Researcher: The target is a bacterial DUF305 domain-containing protein. What is its site like?

Modeller: It is a helical surface where glutamates and arginines flank a hydrophobic patch. All structures and binding outcomes here are computed, not measured.

Researcher: The target sequence is: MRLIFSLTAFILLSFPVNAQEHYQHSAPAAVYGSEFTVFSQEMDAGMNKMMDDMHAPGYTGDPDVDFLAMMIPHHQGAVEMARLVLIYGRDPLTRKFAEEIIAGQQTEIESMKRRLEILRKKPDPEPGGFPALGGTRGPVTPAEK

The starting minibinder, 70 residues long, is: DEEDDANVSPQSMRRLREYAVELIQELFGNGVITEEQAEAFADELARSPKASQVRALQKKLLVIRVAARQ

Folding the sequences together gives this model.
């Protein structure tokens, strides 16, 4: 009785639920439904962390510093999203975009971190200057607070 | 999609493994998994030569991370 009921219930539950949800959502077989739940929850958690980390430094008044401090966590969030697509995605072209995002943006994160460290240690000696290929910039002062 | 195992570059494979390691380390460092569990996951990773196997491990780790977050 239990063996027959368990086998029958497993088979019957899989078919009706999959057909109904698949049609309405384009999708969720029981397996894909729970995997999509993990995918979406991880995407949401990653977006929330990214936004928190982008806002956490606050503005210093130096746009070069403030851009880098914000863009580093933005790129980290994009890398995390791409990692999730490589895990749960099935489309070869979408996964190729994800691999390219990871490769390019991890390199950019490393470069931006190094530049940000330099900028924080070396105040711009030329107030009001505009950044050029030579690296001259405006003042980096805390006076606006 | 597991046919993509033949199309994974060595660089992509390294990145897949790196993320699995990061997940194991995060879950252990946050006290979500025990040291014994972390060692078992690391051993599973070391015995996963195909990208599809590494992705399956990553899925297990992400299920754990989601459950811990609730």
């Amino acid at each position: 009785m239990r063996l027959i009921f368990s086998l029958t219930a497993f088979i019957l539950l899989s078919f009706p639920v999959n057909a109904q949800e698949h049609y309405q959502h384009s999708a969720p077989a029981a397996v894909y439904g729970s995997e999509f739940t993990v995918f979406s929850q991880e995407m949401d958690a990653g977006m929330n962390k990214m936004m928190d980390d982008m806002h956490a430094p606050g503005y210093t008044g130096d746009p070069d510093v403030d851009f880098l401090a914000m863009m580093i966590p933005h790129h980290q969030g994009a890398v995390e999203m791409a990692r999730l697509v490589l895990i749960y995605g099935r489309d070869p072209l979408t996964r190729k975009f994800a691999e390219e995002i990871i490769a390019g943006q991890q390199t950019e994160i490393e470069s931006m971190k190094r530049r940000l460290e330099i900028l924080r240690k070396k105040p711009d000696p030329e107030p009001g200057g505009f950044p050029a290929l030579g690296g001259t910039r405006g003042p980096v002062t805390p006076a606006e607070k | 999609d597991e046919e993509d195992d033949a199309n994974v570059s060595p660089q992509s494979m390294r990145r897949l493994r790196e993320y699995a390691v990061e997940l194991i380390q995060e879950l252990f460092g946050n006290g979500v998994i025990t040291e014994e569990q972390a060692e078992a996951f690391a051993d599973e990773l070391a015995r996963s030569p195909k990208a599809s196997q590494v992705r399956a491990l990553q899925k297990k780790l992400l299920v754990i991370r989601v459950a811990a977050r609730q």

Each step edits the working design, the best binder so far. Is predicted binding lower or higher after Glu22 to Asn, in helix 2?

Modeller: Lower, so Glu22 stays. It forms a salt bridge with the target's Arg83, whereas the shorter, neutral asparagine finds no lasting partner. Losing that charge pair is the likely cost.

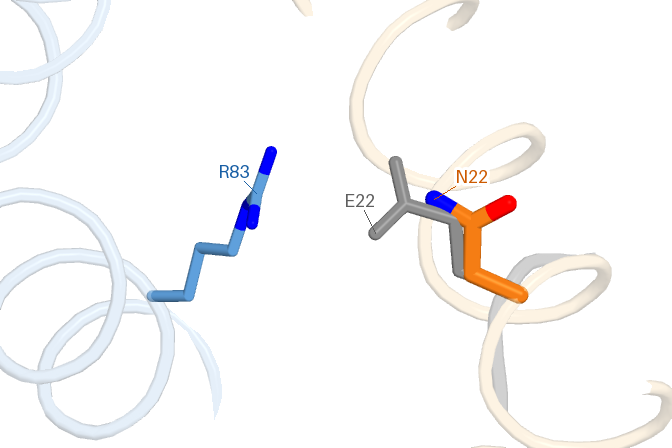
Glu22 to Asn, with the old side chain gray, the new one orange and the target's Arg83 blue. Only one of the repeated predictions is pictured each time, with dashes for its possible hydrogen bonds; the discussion ignores those that don't recur across predictions.

Researcher: Does Arg55 to Trp, in helix 4, do anything to modelled binding?

Modeller: Not really, and it is not kept. Arginine sits near the target's like-charged Arg95, while tryptophan rests against both Arg95 and Ile87. But the binder shifts and its Ser12 loses a hydrogen bond to target Glu99, so gains and losses may cancel.

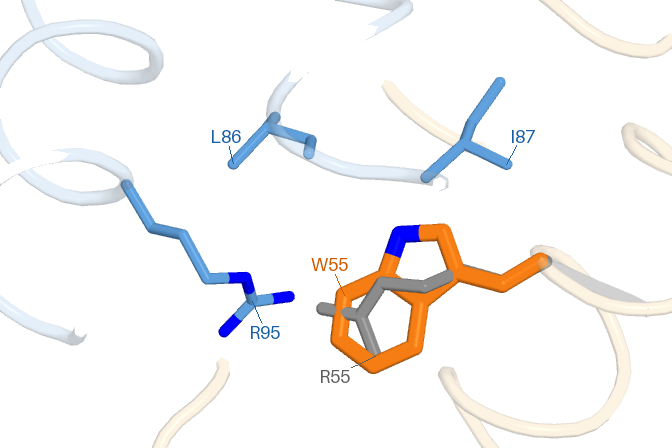
Arg55 to Trp near target Leu86, Ile87 and Arg95, with the old binder overlaid on the new pose.

Researcher: Is Lys50 to Arg expected to make the binder stickier?

Modeller: No, binding is predicted to be about unchanged, so Lys50 stays. Neither positive side chain settles against the target from this loop.

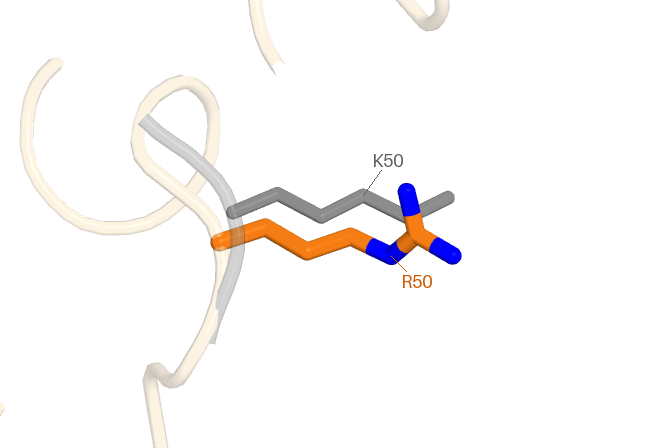
Lys50 to Arg, with no target residue close enough to draw.

Researcher: What do Arg55 to Val and Arg69 to Gln, both in helix 4, do to the complex?

Modeller: They greatly weaken it in the prediction and are dropped. Valine lies against target Ile87, but glutamine only grazes target Glu42 and Ala45, where Arg69 has a salt bridge and packing respectively. I suspect the lost bridge, though this step cannot separate the edits.

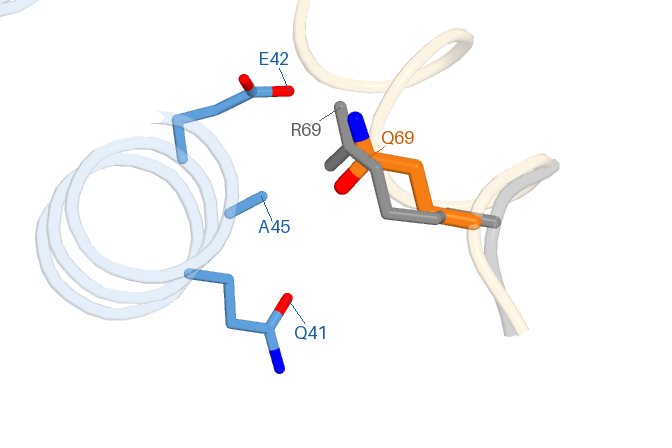
Arg69 to Gln beside target Gln41, Glu42 and Ala45.

Researcher: Does the Arg65 to Asn variant retain, exceed or fall short of the working design's predicted binding?

Modeller: It falls far short, so Arg65 stays. From helix 4, arginine pairs with target Glu42 and Glu80, while asparagine hardly reaches Glu42. The binder's Tyr19 also loses hold of Glu80. This acidic spot seems to need a long, positive side chain.

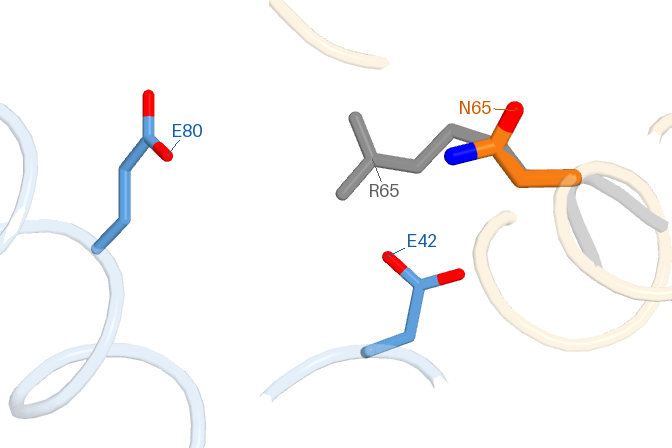
Arg65 to Asn with target Glu42 and Glu80.

Researcher: Is computed binding lower or higher after Val66 to Tyr, next door?

Modeller: Lower, so valine remains. It nestles against target Val38, Gln41 and Glu42. Tyrosine reaches target Thr37 and adds a backbone hydrogen bond with Glu42, but the binder moves, parting its Tyr19 from target Ile87 and its Leu62 from target Glu42 and Tyr88. The ring may be too bulky here.

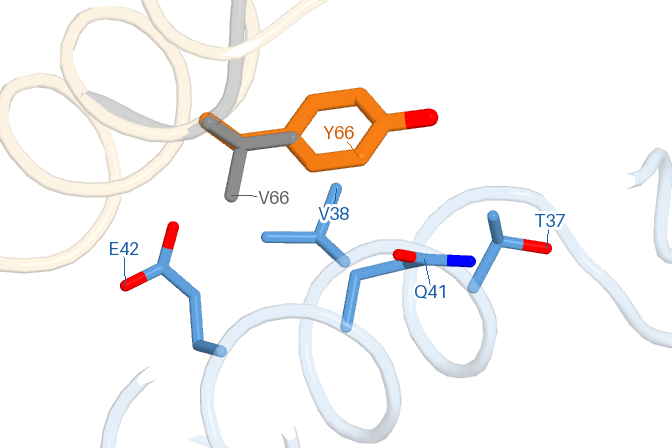
Val66 to Tyr among target Thr37, Val38, Gln41 and Glu42, with the old binder overlaid on the new pose.

Researcher: Does Arg15 to Asp, in helix 2, do anything at all?

Modeller: Yes, it strengthens predicted binding and joins the working design. Arginine leans on target Ala103. In a shifted pose, aspartate forms a salt bridge with the target's Arg83, touches its Ile102 and hydrogen-bonds to its Gln106. Removing a long, positive side chain near Arg83 may be part of the benefit.

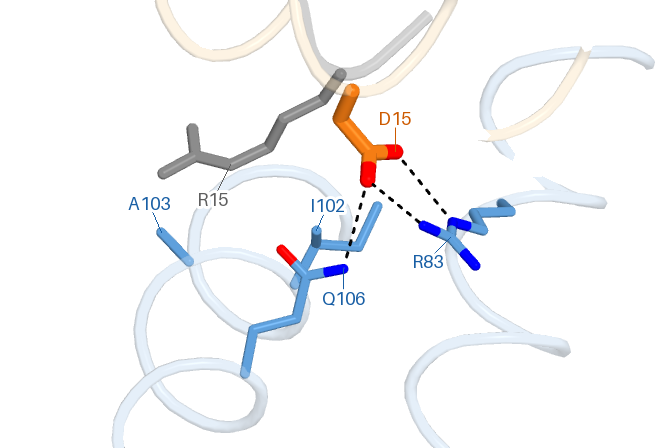
Arg15 to Asp with target Arg83, Ile102, Ala103 and Gln106.

Researcher: Is Arg69 to Pro expected to make the binder stickier?

Modeller: No, it is predicted to be less sticky and is set aside. Arginine's salt bridge to target Glu42 and contact with target Ala45 vanish without replacement. Proline also lacks the backbone hydrogen that helps hold a helix together.

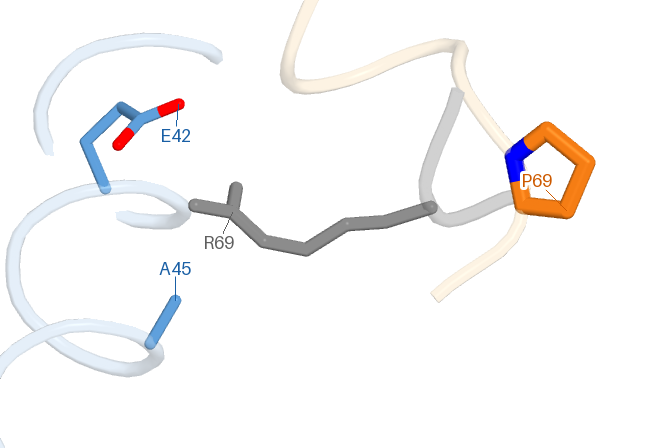
Arg69 to Pro beside target Glu42 and Ala45.

Researcher: What do Glu22 to Trp and Arg69 to Met do to the complex's modelled strength?

Modeller: They reduce it sharply, so neither is kept. Tryptophan gives up the bridge to target Arg83 and merely brushes target Glu80. Methionine still meets target Ala45 but cannot pair with Glu42. Hydrophobic bulk seems a poor substitute for these charges, though each edit's share is unknown.

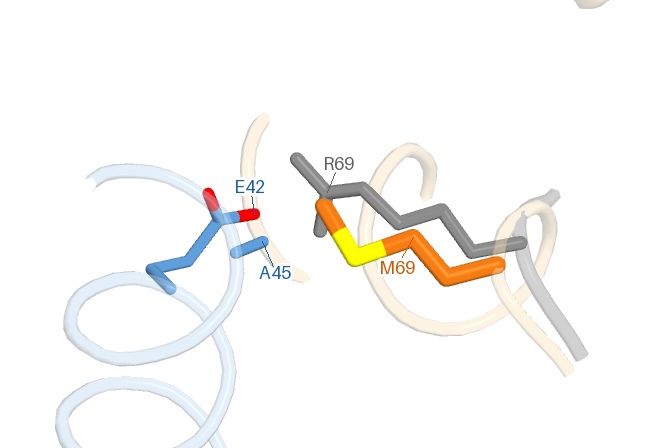
Arg69 to Met beside target Glu42 and Ala45.

Researcher: Does Leu62 to Tyr, in helix 4, retain, exceed or fall short of the working design's predicted binding?

Modeller: It roughly retains it, and leucine stays. Leucine contacts the target's Glu42 and Tyr88, and tyrosine adds its Leu84 and Ile87. Meanwhile, binder Asp15 loses target Arg83 and Ile102, which may offset the broader packing.

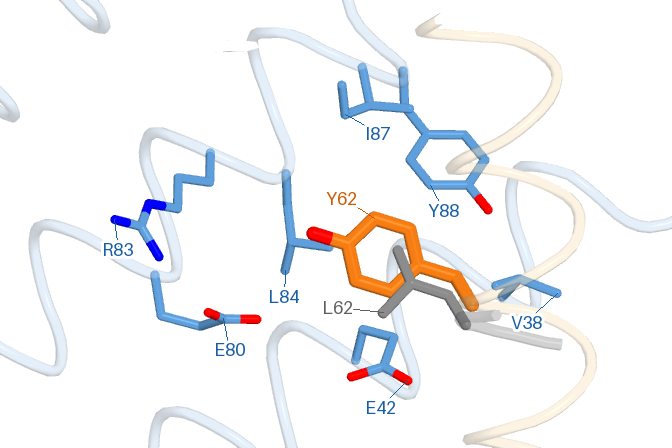
Leu62 to Tyr among target residues including Glu42, Leu84, Ile87 and Tyr88.

Researcher: Is predicted binding lower or higher after Arg55 to Tyr with Gln58 to Lys?

Modeller: Much lower, and both are dropped. The original helix 4 residues rest on target Ile87. The edited binder cannot be placed reliably, so there are no new contacts to explain the result.

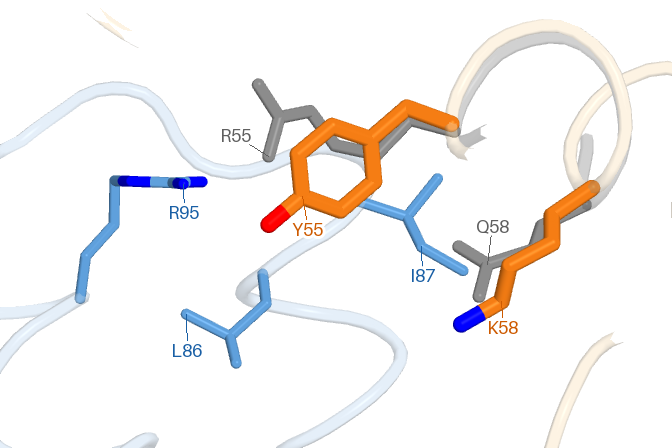
Arg55 to Tyr and Gln58 to Lys with target Leu86, Ile87 and Arg95.

Researcher: Do Val8 to Thr, in a loop, and Ser12 to Ala, in helix 2, do anything to computed binding?

Modeller: Yes, they strengthen it, and both are carried forward. Neither residue at position 8 holds the target steadily, while Ala12 replaces serine's hydrogen bond to target Glu99 with a backbone one. As the binder resettles, its Ser9 and Gln11 engage Glu99 and its Leu16 meets target Leu86, although Asp15 loses its salt bridge. The new seating may explain the gain, which belongs to the pair.

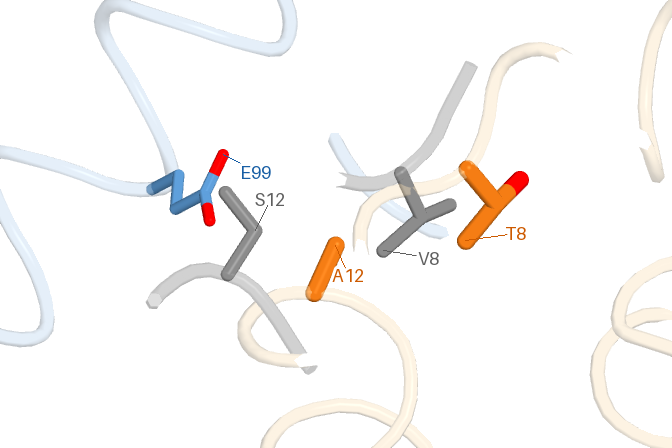
Val8 to Thr and Ser12 to Ala with target Glu99.

Researcher: Are Leu62 to Lys and Arg69 to Tyr expected to make the binder stickier?

Modeller: No, far less sticky in the prediction, so both are discarded. Lysine gains a salt bridge to target Glu42 but abandons leucine's contacts with target Leu84 and Tyr88. Tyrosine loses arginine's grip on Glu42 and Ala45. Apparently the new bridge cannot repay those combined losses.

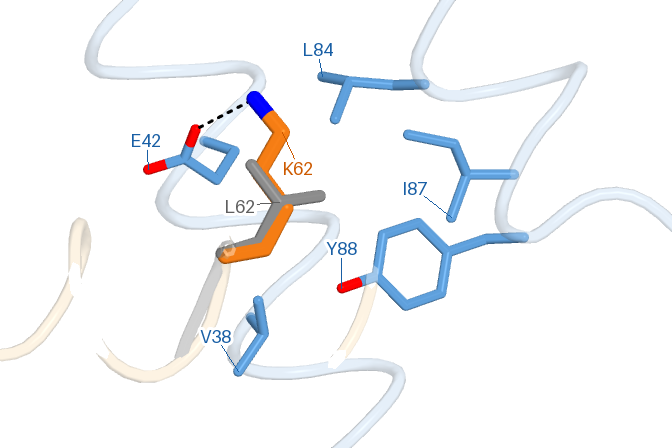
Leu62 to Lys among target Val38, Glu42, Leu84, Ile87 and Tyr88.

Researcher: What does Lys59 to Pro do to the complex's predicted strength?

Modeller: It weakens it greatly, so Lys59 stays. Lysine lies along the target's Ile87 and Tyr88 and pairs with its Glu35. Proline keeps the hydrophobic contacts but loses Glu35, and may also distort helix 4.

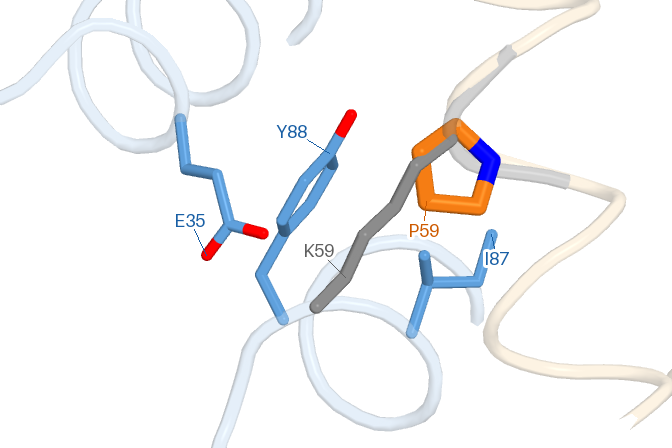
Lys59 to Pro with target Glu35, Ile87 and Tyr88.

Researcher: Does Gln58 to Gly retain, exceed or fall short of the working design's modelled binding?

Modeller: It exceeds it and is adopted. Glutamine presses on target Ile87, which glycine scarcely touches, and binder Asp15 gains contact with target Leu86. Removing the side chain might let the binder settle better, but the contacts do not clearly explain the gain.

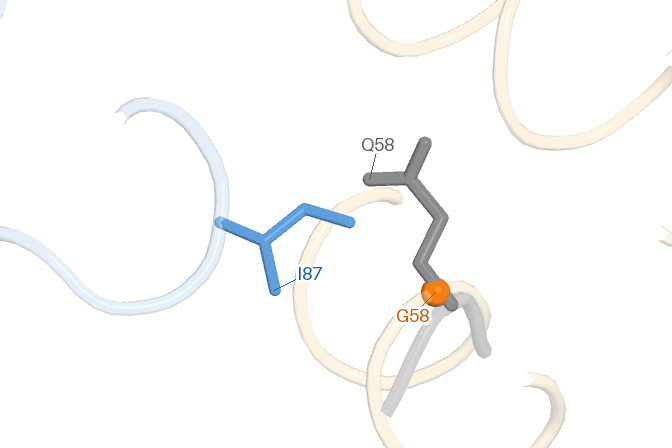
Gln58 to Gly beside target Ile87.

Researcher: Is predicted binding lower or higher after Gln11 to Arg, in helix 2?

Modeller: Essentially the same, so Gln11 remains. Arginine turns simple contact with target Glu99 into a salt bridge, but also approaches the target's positive Lys96. Attraction and repulsion plausibly balance.

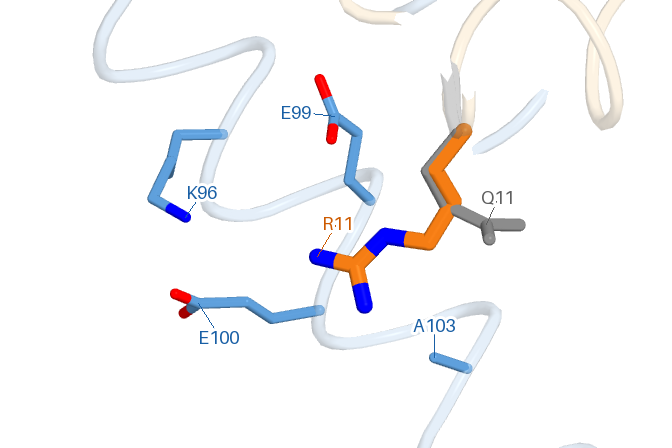
Gln11 to Arg near target Lys96, Glu99, Glu100 and Ala103.

Researcher: Does Asp15 to Met do anything to computed binding?

Modeller: Not really, and Asp15 stays. Methionine keeps aspartate's contacts with the target's Leu86 and Ile102 and adds its Glu99 and Ala103. Since a neutral residue serves about as well, the earlier gain may owe more to removing arginine than to adding negative charge.

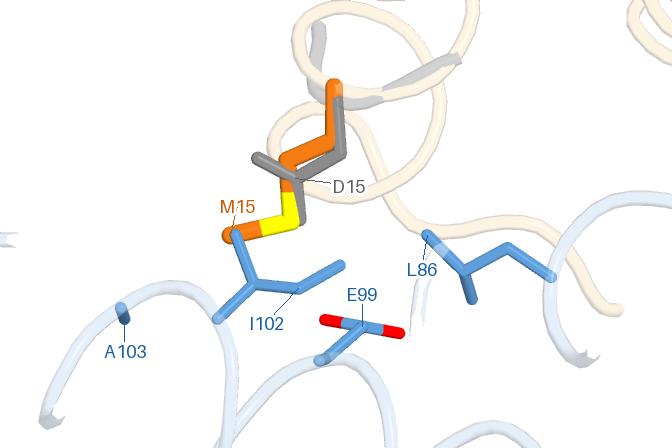
Asp15 to Met with target Leu86, Glu99, Ile102 and Ala103.

Researcher: Are Ala12 to Leu and Tyr19 to Leu, both in helix 2, expected to make the binder stickier?

Modeller: No, it is predicted to be much less sticky, and neither is kept. Leu12 reaches target Leu86 and Arg95, where alanine offers little. Leu19 still meets target Arg83 and Ile87 but loses tyrosine's contact with target Leu84 and hydrogen bond to Glu80. Binder Arg65 loses Glu80 too, suggesting that it and Tyr19 support each other, though neither edit is isolated.

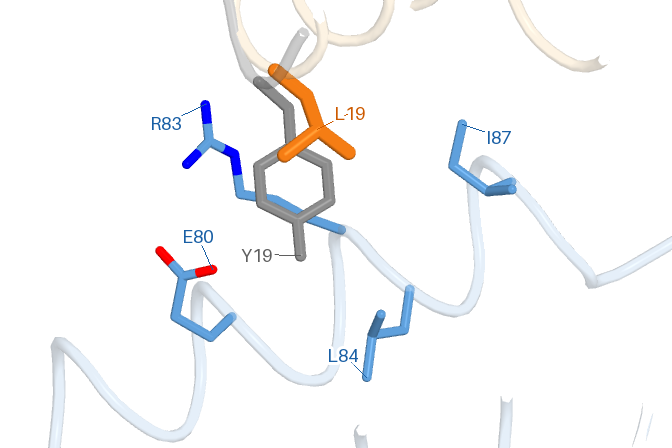
Tyr19 to Leu among target Glu80, Arg83, Leu84 and Ile87.

Researcher: What do Ala12 to Leu and Gly58 to Ile do to the complex's modelled strength?

Modeller: They weaken it and are left out. Leucine firms up faint contacts with target Leu86 and Glu99, as isoleucine does with target Ile87. Binder Asp15 regains its bridge to target Arg83, yet it and binder Leu16 leave Leu86, and binder Ser9 loses its bond to Glu99. Bulk at either position may displace other residues.

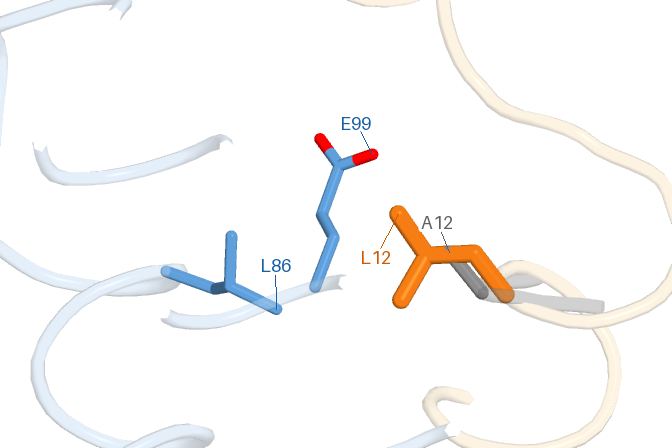
Ala12 to Leu near target Leu86 and Glu99, with the old binder overlaid on the new pose.

Researcher: Which design is best overall?

Modeller: The one carrying Val8 to Thr, Ser12 to Ala, Arg15 to Asp and Gln58 to Gly. It is predicted to bind far better than the start, with a confidently modelled interface. Its sequence is: DEEDDANTSPQAMRDLREYAVELIQELFGNGVITEEQAEAFADELARSPKASQVRALGKKLLVIRVAARQ

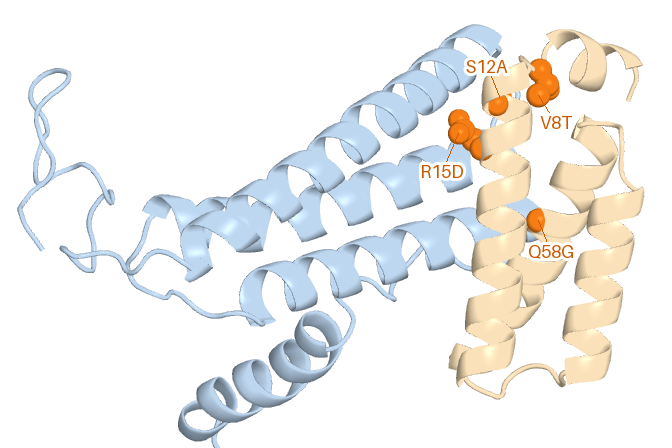
The final complex, with the target pale blue, the binder pale orange and side chains that differ from the start as orange spheres.

Researcher: What does this target want from a binder?

Modeller: The predictions favor long, positive side chains on helix 4 facing the target's glutamates: Lys59 at Glu35, Arg65 at Glu42 and Glu80, and Arg69 at Glu42. Among them, binder Leu62 covers the hydrophobic patch, where tyrosine is also tolerated, and position 66 prefers compact valine to tyrosine.

On helix 2, they favor Tyr19 for packing and hydrogen bonding to target Glu80, Glu22 opposite target Arg83, and aspartate or methionine at 15. Thr8 with Ala12 is also favored, as is glycine at 58.

They argue against stripping the charges at 22, 59, 65 or 69, putting proline in helix 4, and adding bulk that wins local contacts while loosening others.